Editing a nanobody against a Prevotella DUF3883 protein

Burying a greasy patch usually also strips water from nearby polar groups, which then need new partners. That is the problem at this site on the DUF3883 domain-containing protein from Prevotella, where strands and loops mix hydrophobic side chains with charges and exposed backbone. The binder is a nanobody, and the target sequence may be just one domain of the protein. All structures and binding outcomes here come from evaluating modelled interfaces, not from measurement.

Target: MLSVEDDGKTPRYIEVKTTTDSMNNPFYFSATEMRFSREHKEHYYLYRVYTLKQSGQQADVTLLHGSLEELSADPICYQAKVEL

Starting binder: EVQLVESGGGLVQPGGSLRLSCAASGVTISDYITGWFRQAPGKGREFVATHFEYGGYVRTNYADSVKGRFTISRDNAGNSVYLQMNSLRAEDTAVYYCLFIKIILDGGPRANLYWGQGTQVTVSS

A model of the two together, with the target as the first chain:
């Protein structure tokens, strides 16, 4: 498993999201994770690990390189404050 | 050969705490994504938590149902993974399985899975 870029020095920022279901099963990430992926998009990787079965010894992986902003995402939480 | 031995399960009252341990042998845990899954009676296994670490870079992920109550941690020198479970509820009752995941990119992306035997957690009055 690579944790550095091809130069052997520059670290990869790897995020792992797992599910027992298909690749299309929704997963969640924070606004902080979104910002980090945007700021580091050249070195940010999402490993989507899926189809983890109870007795299975293997699972499928899809690798996504770049910012999380490229995903189709819906917000599920809002932070608000009253400013007068 | 990877061998994972879980411990720390048991019976606890609602609101109580347990700490699960997973001791690994035959591997160096820093080469793996490590985590916990659980299986309630009559249900499939569901994600609880994962820990990924390379050097100083650490990423943890939690199922929404356990965020703020459960904490995954890893002791690289002790080759062990832990799950601290606080504020336990009846719905946390399940067999908890330790899981090590090795990502393989050669020949197309895939993952090898190594499961522990499971440890029973029962939350009941």
């Amino acid at each position: 498993m690579l944790s550095v870029e091809d130069d052997g020095k520059t670290p990869r920022y790897i995020e792992v999201k797992t599910t027992t279901d298909s690749m299309n099963n929704p997963f969640y990430f924070s606004a902080t994770e979104m910002r980090f992926s945007r700021e580091h998009k050249e070195h940010y990787y999402l490993y989507r690990v899926y189809t983890l079965k109870q007795s299975g010894q293997q699972a499928d992986v899809t690798l996504l390189h770049g910012s999380l902003e490229e995903l189709s995402a819906d917000p599920i939480c809002y932070q608000a404050k009253v400013e007068l | 050969e990877v061998q994972l031995v879980e411990s720390g399960g048991g019976l606890v009252q609602p609101g109580g705490s347990l700490r699960l341990s997973c001791a690994a042998s035959g591997v160096t845990i820093s080469d793996y994504i490590t985590g916990w899954f659980r299986q309630a009676p009559g249900k499939g296994r569901e994600f609880v938590a994962t820990h990924f670490e390379y050097g100083g870079y650490v990423r943890t992920n939690y199922a929404d149902s356990v965020k703020g109550r459960f904490t995954i941690s890893r002791d690289n020198a002790g080759n062990s993974v832990y799950l601290q479970m606080n504020s336990l509820r009846a719905e946390d009752t399940a067999v908890y399985y330790c899981l090590f995941i090795k990502i393989i990119l050669d020949g197309g992306p895939r993952a090898n899975l190594y499961w522990g035997q499971g440890t029973q957690v029962t939350v009941s009055s």

Numbering runs sequentially along each chain, not by an antibody scheme. Edits are always to the binder, and each variant is made from the baseline, the best design so far.

Introduced into the starting binder, Ile33→Arg, Phe52→Arg and Leu113→Thr are a predicted setback for binding. No reliable complex emerges, so only the old contacts are known: Ile33 in CDR1 rests on target Val16, Phe52 in CDR2 on target Met1 and Ile14, and Leu113 in CDR3 on target Leu52 and Gln57 to Ala59. Charges may be poor substitutes on such greasy surfaces.

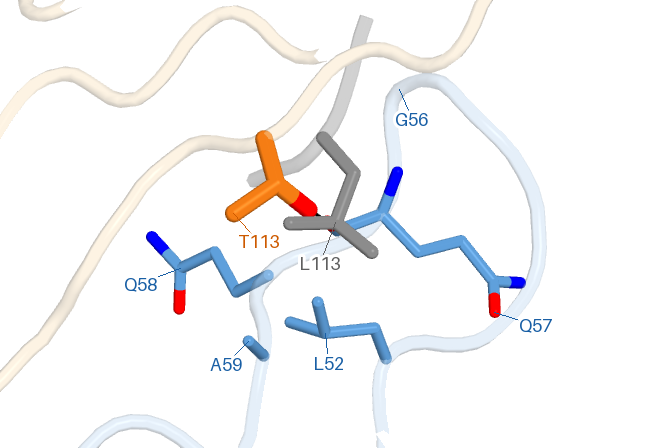
Leu113→Thr beside target Leu52 and Gly56 to Ala59, with the old side chain gray, the new one orange and the target blue. The close-ups each come from a single predicted structure, whose polar contacts are dashed; the description keeps to bonds found in a majority of the models.

In terms of predicted binding, Ile33→Tyr, Thr50→Met and Ile103→Tyr are a step backward, with no dependable pose. In the baseline, Thr50 in CDR2 grazes target Val16 and Thr18, and Ile103 in CDR3 lies against target Met1 and Tyr47. Every replacement is larger, so crowding is plausible.

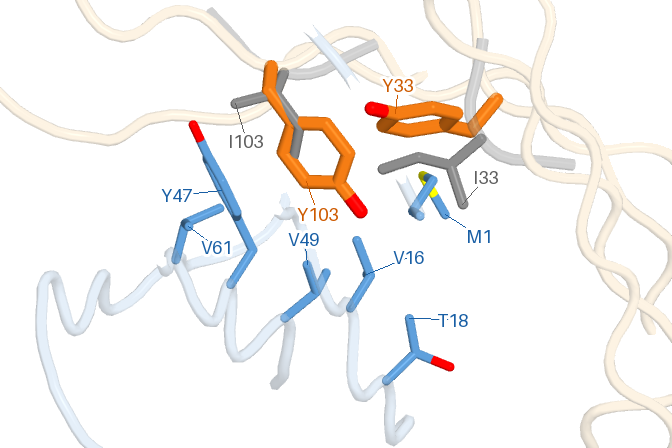
Ile103→Tyr and Ile33→Tyr near target Met1, Val16 and Tyr47.

Versus the baseline, the variant with Tyr54→Ile, Pro109→Ile, Ala111→Met and Leu113→Val is probably the weaker binder. Its placement is uncertain. Originally Tyr54 in CDR2 meets target Ser3, while in CDR3 Pro109 covers target Val61, and Ala111 and Leu113 form backbone hydrogen bonds with target Ala59 and Gln57. Reshaping this stretch may upset that strand-like pairing.

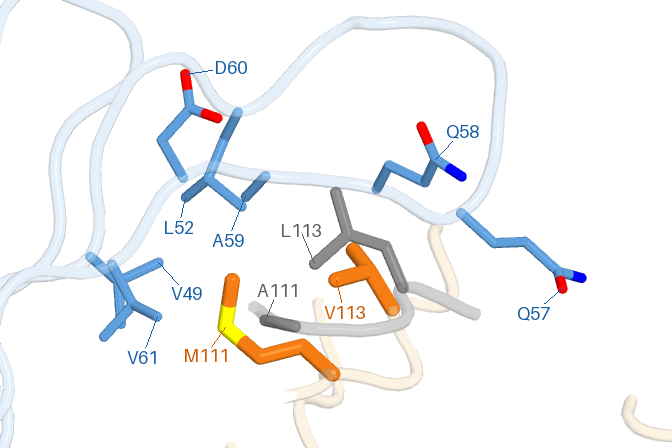
Leu113→Val and Ala111→Met along target Gln57 to Val61.

With Asp31→Met, Ile33→Leu, Phe52→Met and Ala111→Met, the binder is expected to hold the target less firmly. Again no convincing complex forms. Asp31 in CDR1 has no lasting contact to lose, and the other edits preserve hydrophobic character, which suggests that shape matters as well.

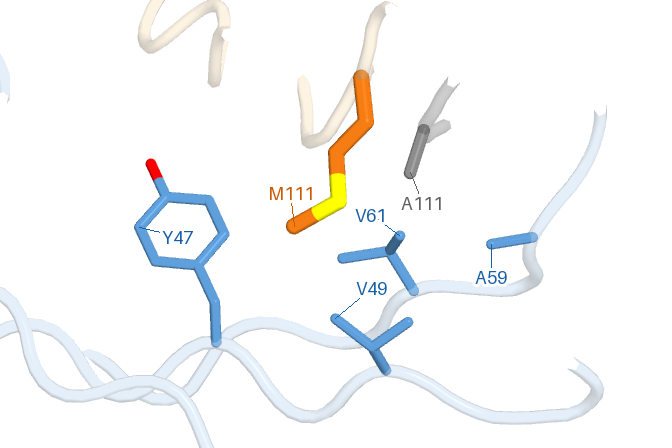
Ala111→Met near target Val49, Ala59 and Val61.

The complex bearing Ile33→Phe, Phe52→Trp, Leu99→Val and Leu113→His is likely looser than the baseline's. It cannot be modelled with confidence. The edits add bulk facing target Val16 and Ile14, shorten a CDR3 residue that only brushes target Leu52, and put a ring beside the backbone pairing. Any could be responsible.

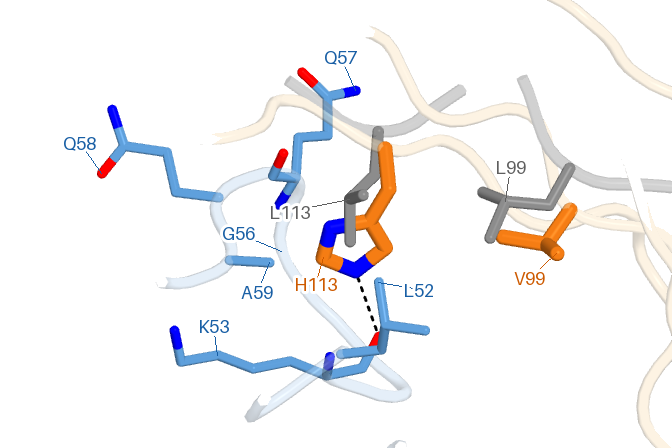
Leu113→His and Leu99→Val around target Leu52 and Gly56 to Ala59.

Introduced together, Tyr54→Phe, Leu99→Ile and Leu113→Gln are a predicted improvement for binding. Phe54 trades target Ser3 for the greasier Leu2, and Ile99 presses on target Leu52. Gln113 keeps leucine's contact with Leu52 and its backbone bond to Gln57, and adds hydrogen bonds to the backbone of target Lys53, Gly56 and Gln58. An amide can satisfy this exposed backbone as leucine cannot, though the credit is shared. All three edits enter the baseline.

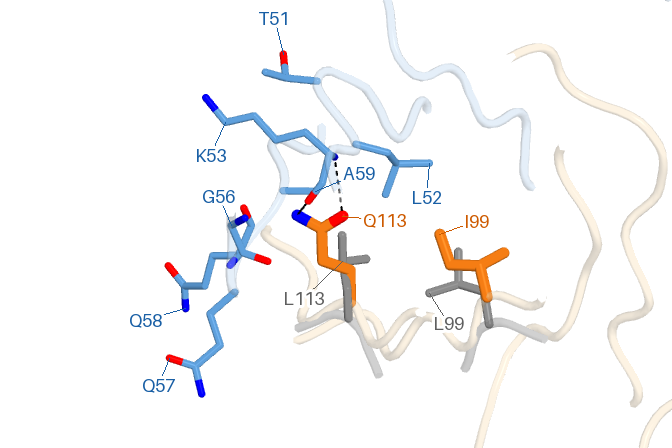
Leu113→Gln and Leu99→Ile with target Leu52, Lys53 and Gly56 to Gln58.

In terms of computed binding, Phe52→Ala, Ile99→Leu, Ile101→Leu and Gln113→Leu lose ground. Ala52 gives up target Ile14, and CDR3 residue 101 moves from target Thr18 and Leu52 to Val49. Leu99 still reaches target Leu52, but Leu113 forfeits the amide's hydrogen bonds, a plausible part of the cost.

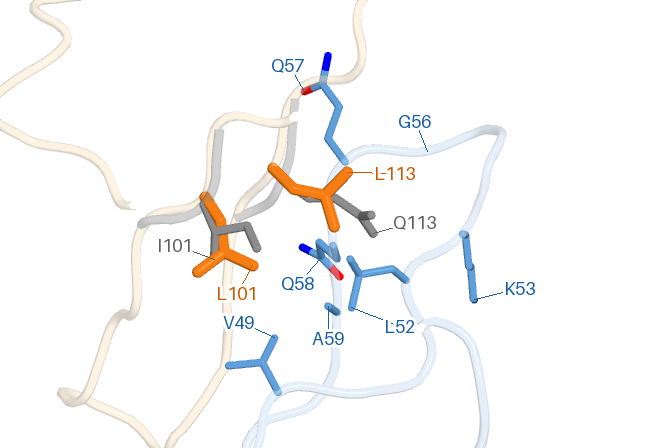
Gln113→Leu and Ile101→Leu near target Val49, Leu52 and Gly56 to Ala59.

Against the baseline, the variant with Phe52→Tyr, Ile99→Tyr, Ile101→Val and Arg110→Pro is probably a much weaker binder. It finds no trustworthy pose. Both isoleucines previously cover target Leu52, and Arg110 in CDR3 leans on target Gln58. Disturbed packing, or a proline constraining the backbone next to Ala111, could contribute.

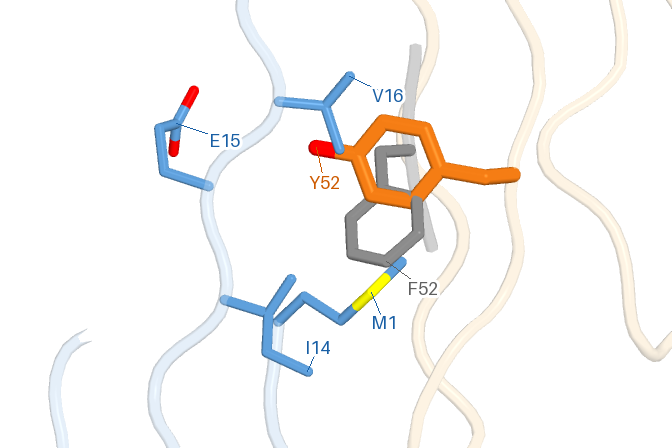
Phe52→Tyr near target Met1 and Ile14 to Val16.

With Asn112→Leu alone, the binder is predicted to grip the target less firmly. Either side chain at this CDR3 position only skims target Gln57 and Gln58, and binder Ala111 even gains packing with target Ala59. The contacts do not explain the loss.

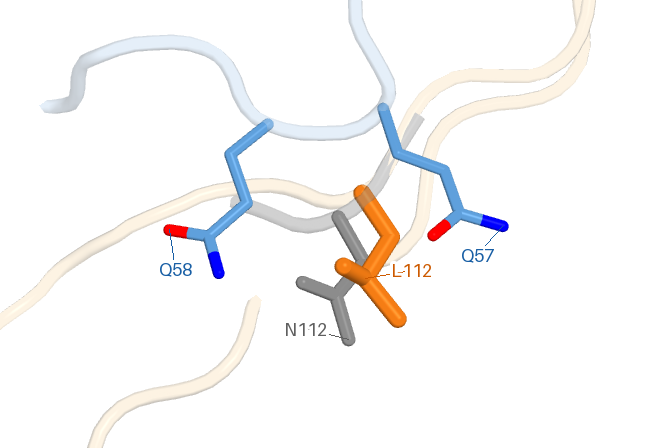
Asn112→Leu beside target Gln57 and Gln58.

The complex bearing Thr50→Ile, Arg110→Ser and Gln113→Tyr is likely much looser. Ile50 stays at the margin, and Ser110 loses the packing on target Gln58. Tyr113 covers more of the target and still bonds to the Lys53 backbone, but drops the hydrogen bonds to Gly56 and Gln58. Binder Arg59 also loses its salt bridge to target Glu33. Extra coverage apparently cannot replace these polar links.

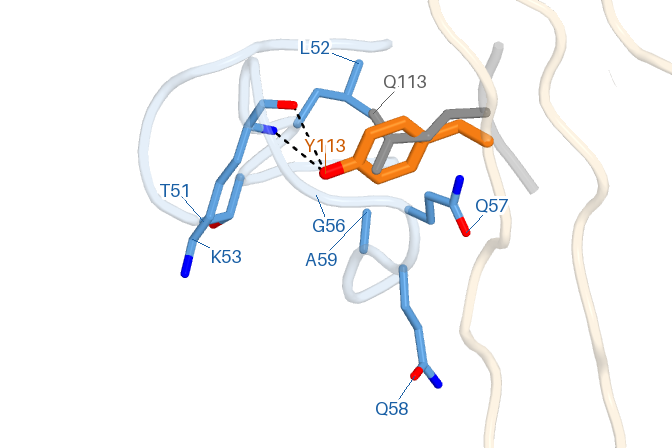
Gln113→Tyr among target Leu52, Lys53 and Gly56 to Ala59.

Introduced on its own, Ala111→Ile is a large predicted setback, leaving no credible complex. Alanine's backbone pairs with that of target Ala59, which holds the chains close. A branched side chain probably does not fit there, and the earlier Met111 results are consistent with limited room.

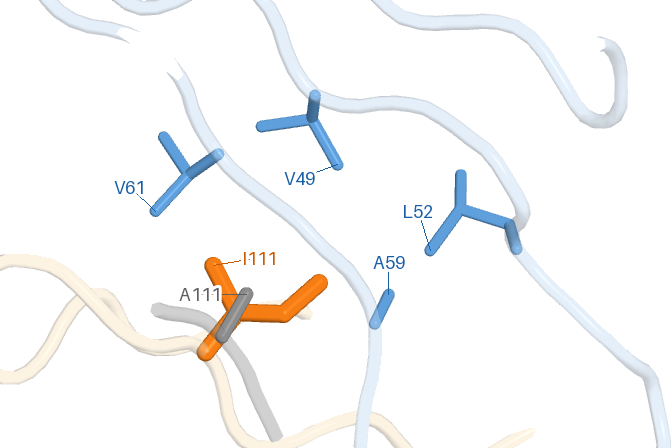
Ala111→Ile near target Val49, Leu52, Ala59 and Val61.

For predicted binding, Tyr57→Gln, Leu105→Tyr, Asp106→Ser and Asn112→Leu are an improvement over the baseline. In CDR3, Tyr105 keeps leucine's contact with target Leu2 and hydrogen-bonds to target Tyr47, a pairing that suits a ring tipped with a hydroxyl. Leu112 now packs against target Gln58, and binder Arg110 gains a salt bridge to target Asp60. Position 57 in CDR2 touches only lightly before and after, and position 106 makes no steady contact. Since Leu112 fared worse alone, it is either helped or outweighed by its companions. All four edits carry forward.

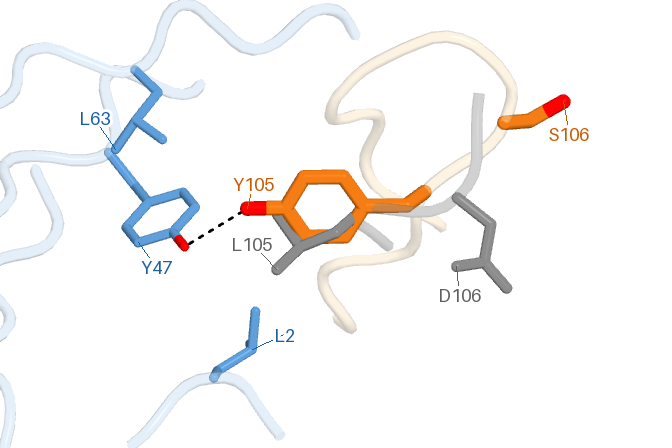
Leu105→Tyr and Asp106→Ser near target Leu2, Tyr47 and Leu63.

Versus this baseline, the variant with Arg59→Ser, Tyr105→Leu and Ala111→Gly is probably a far weaker binder. Ser59 in CDR2 gains a hydrogen bond to target Glu15, but Leu105 loses both the Tyr47 bond and the Leu2 packing. Gly111 keeps its backbone bond to target Ala59 yet has no methyl to rest against it. Lost packing and a more flexible CDR3 may both matter.

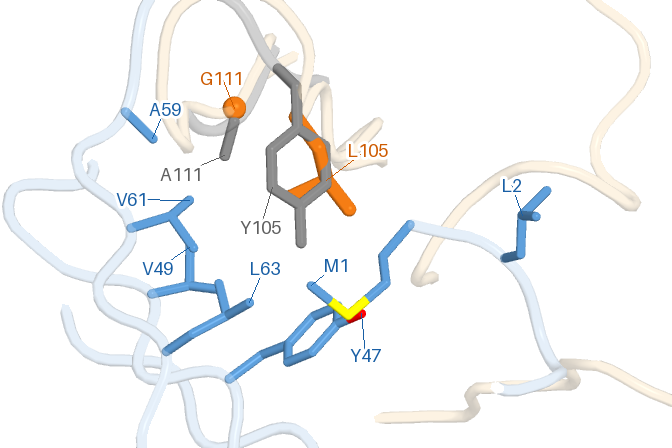
Ala111→Gly and Tyr105→Leu with target Leu2, Tyr47 and Ala59.

With Phe52→Val, Gln57→Tyr, Tyr105→Leu and Gln113→Leu, the binder is expected to hold on less firmly. Val52 keeps target Val16 but not Glu15, and Tyr57 gains packing on target Tyr13 and Ile14. Both leucines still pack, but neither can make its predecessor's side-chain hydrogen bonds, which may outweigh that gain.

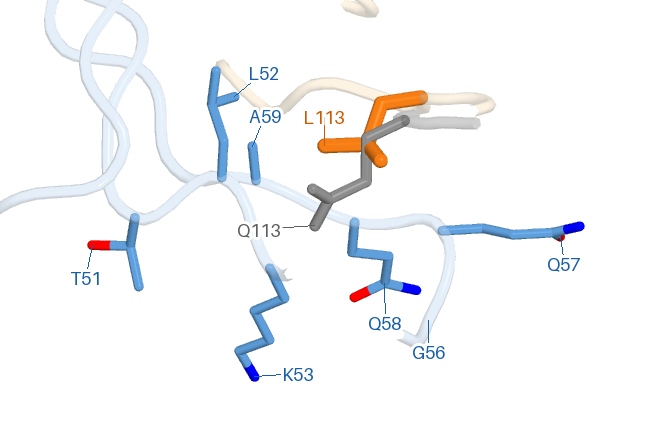
Gln113→Leu beside target Leu52, Lys53 and Gly56 to Ala59.

The complex bearing Thr50→Phe, Ile101→Arg and Arg110→Thr is likely far looser, and its geometry is unresolved. The edits put a ring where threonine grazes target Thr18, put a charge where isoleucine covers target Leu52, and remove the salt-bridge partner of target Asp60. Burying arginine against hydrocarbon could be especially costly.

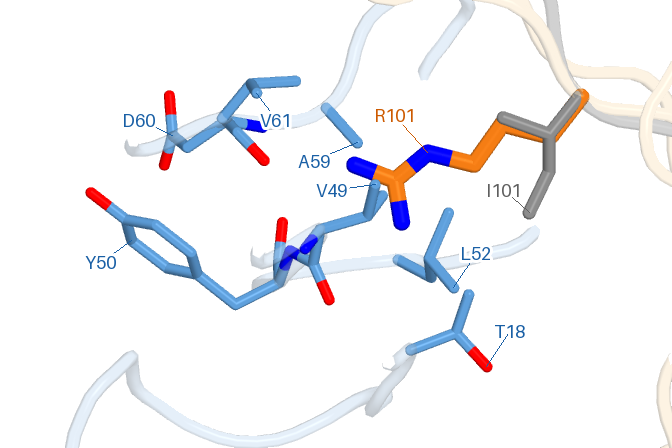
Ile101→Arg, laid onto the earlier design's pose, near target Thr18, Val49 and Leu52.

Introduced alone, Phe52→Ser is a predicted improvement for binding. Phenylalanine packs against target Glu15 and Val16, whereas serine hardly reaches Val16. Binder Arg59 now lies along target Glu15 and framework Asn61 along target Lys17, although the Asp60 salt bridge disappears. Removing the ring may let these polar neighbours settle against the strand. Ala52 and Val52 are also small, but came with other edits that could have masked a benefit. Ser52 joins the baseline.

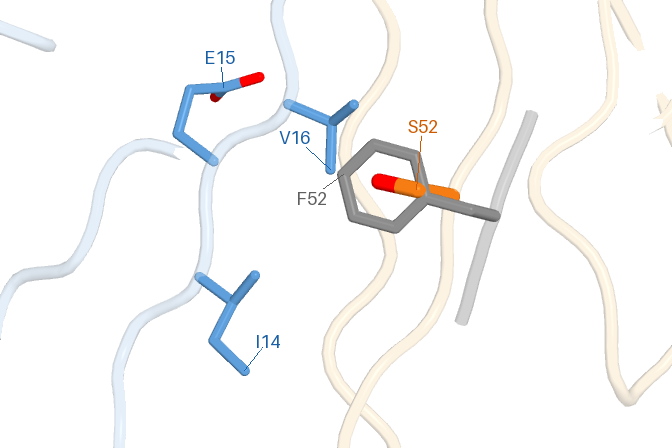
Phe52→Ser beside target Ile14, Glu15 and Val16.

In terms of modelled binding, Ser52→Asp, Arg59→Lys and Ala111→Gln are a long step backward. No reliable pose remains. Baseline Arg59 engages both target Glu15 and the Ile14 backbone, which lysine's single amine may struggle to match. Asp52 might repel Glu15, and Gln111 again enlarges an apparently cramped position.

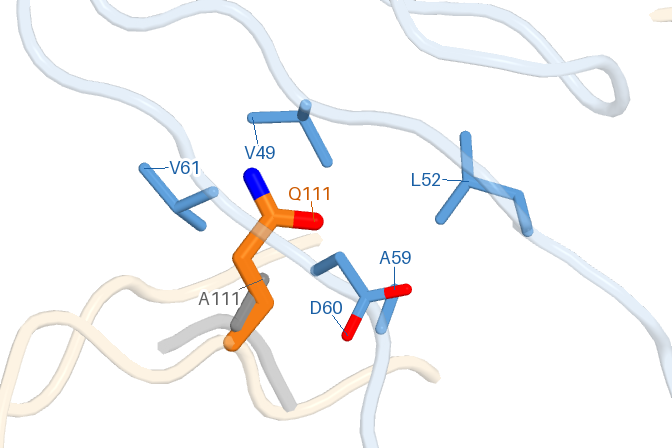
Ala111→Gln, laid onto the earlier design's pose, near target Val49, Leu52 and Ala59 to Val61.

Compared with the baseline, the variant with Ile33→Met, Gly55→Ser and Ile99→Trp is probably much the weaker binder. Its placement is too uncertain to read. Ile33 and Ile99 previously sit on target Val16 and Leu52, while Gly55 in CDR2 just brushes target Ser3. Tryptophan may overfill its space, but the edits cannot be separated.

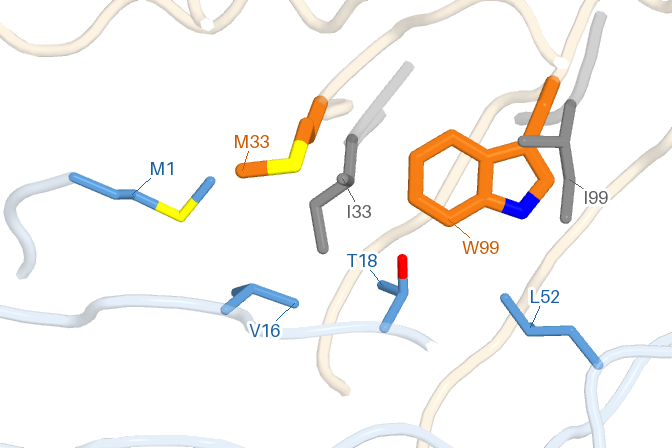
Ile33→Met and Ile99→Trp near target Val16, Thr18 and Leu52.

The best design carries Phe52→Ser, Tyr54→Phe, Tyr57→Gln, Leu99→Ile, Leu105→Tyr, Asp106→Ser, Asn112→Leu and Leu113→Gln. It is predicted to bind far better than the start, with a confidently modelled interface.

Final binder: EVQLVESGGGLVQPGGSLRLSCAASGVTISDYITGWFRQAPGKGREFVATHSEFGGQVRTNYADSVKGRFTISRDNAGNSVYLQMNSLRAEDTAVYYCIFIKIIYSGGPRALQYWGQGTQVTVSS

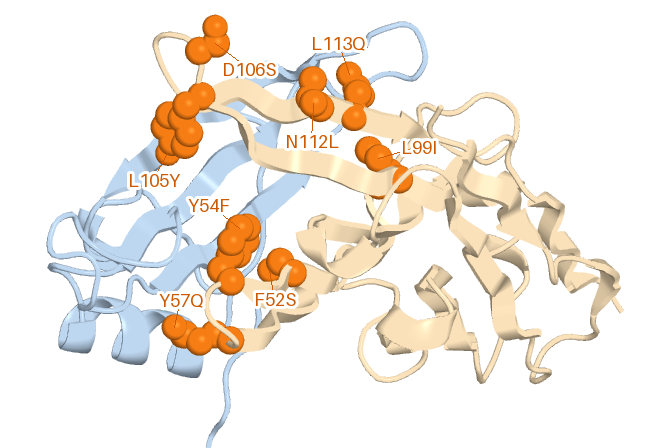
The whole final complex, with the target pale blue, the binder pale orange and side chains that differ from the start as orange spheres.

The predictions favor a binder whose CDR3 pairs closely with the target backbone at Gln57 and Ala59, with alanine at 111 and glutamine at 113 to satisfy the neighbouring loop. Target Leu52 is covered by binder Ile99 and Ile101 with framework Phe37 and Trp115, target Val16 by Ile33 and Phe54, and target Leu2 and Tyr47 by Ile103 and the hydrogen-bonding Tyr105. The strand around target Glu15 and Lys17 takes polar partners, Arg59 and Asn61, with a small serine nearby at 52.

The clearest thing to avoid is a bulky, branched residue at 111. Rings or charges in place of the packing isoleucines, and leucine in place of Tyr105 or Gln113, are also disfavored in the models, though that evidence comes only from combined edits.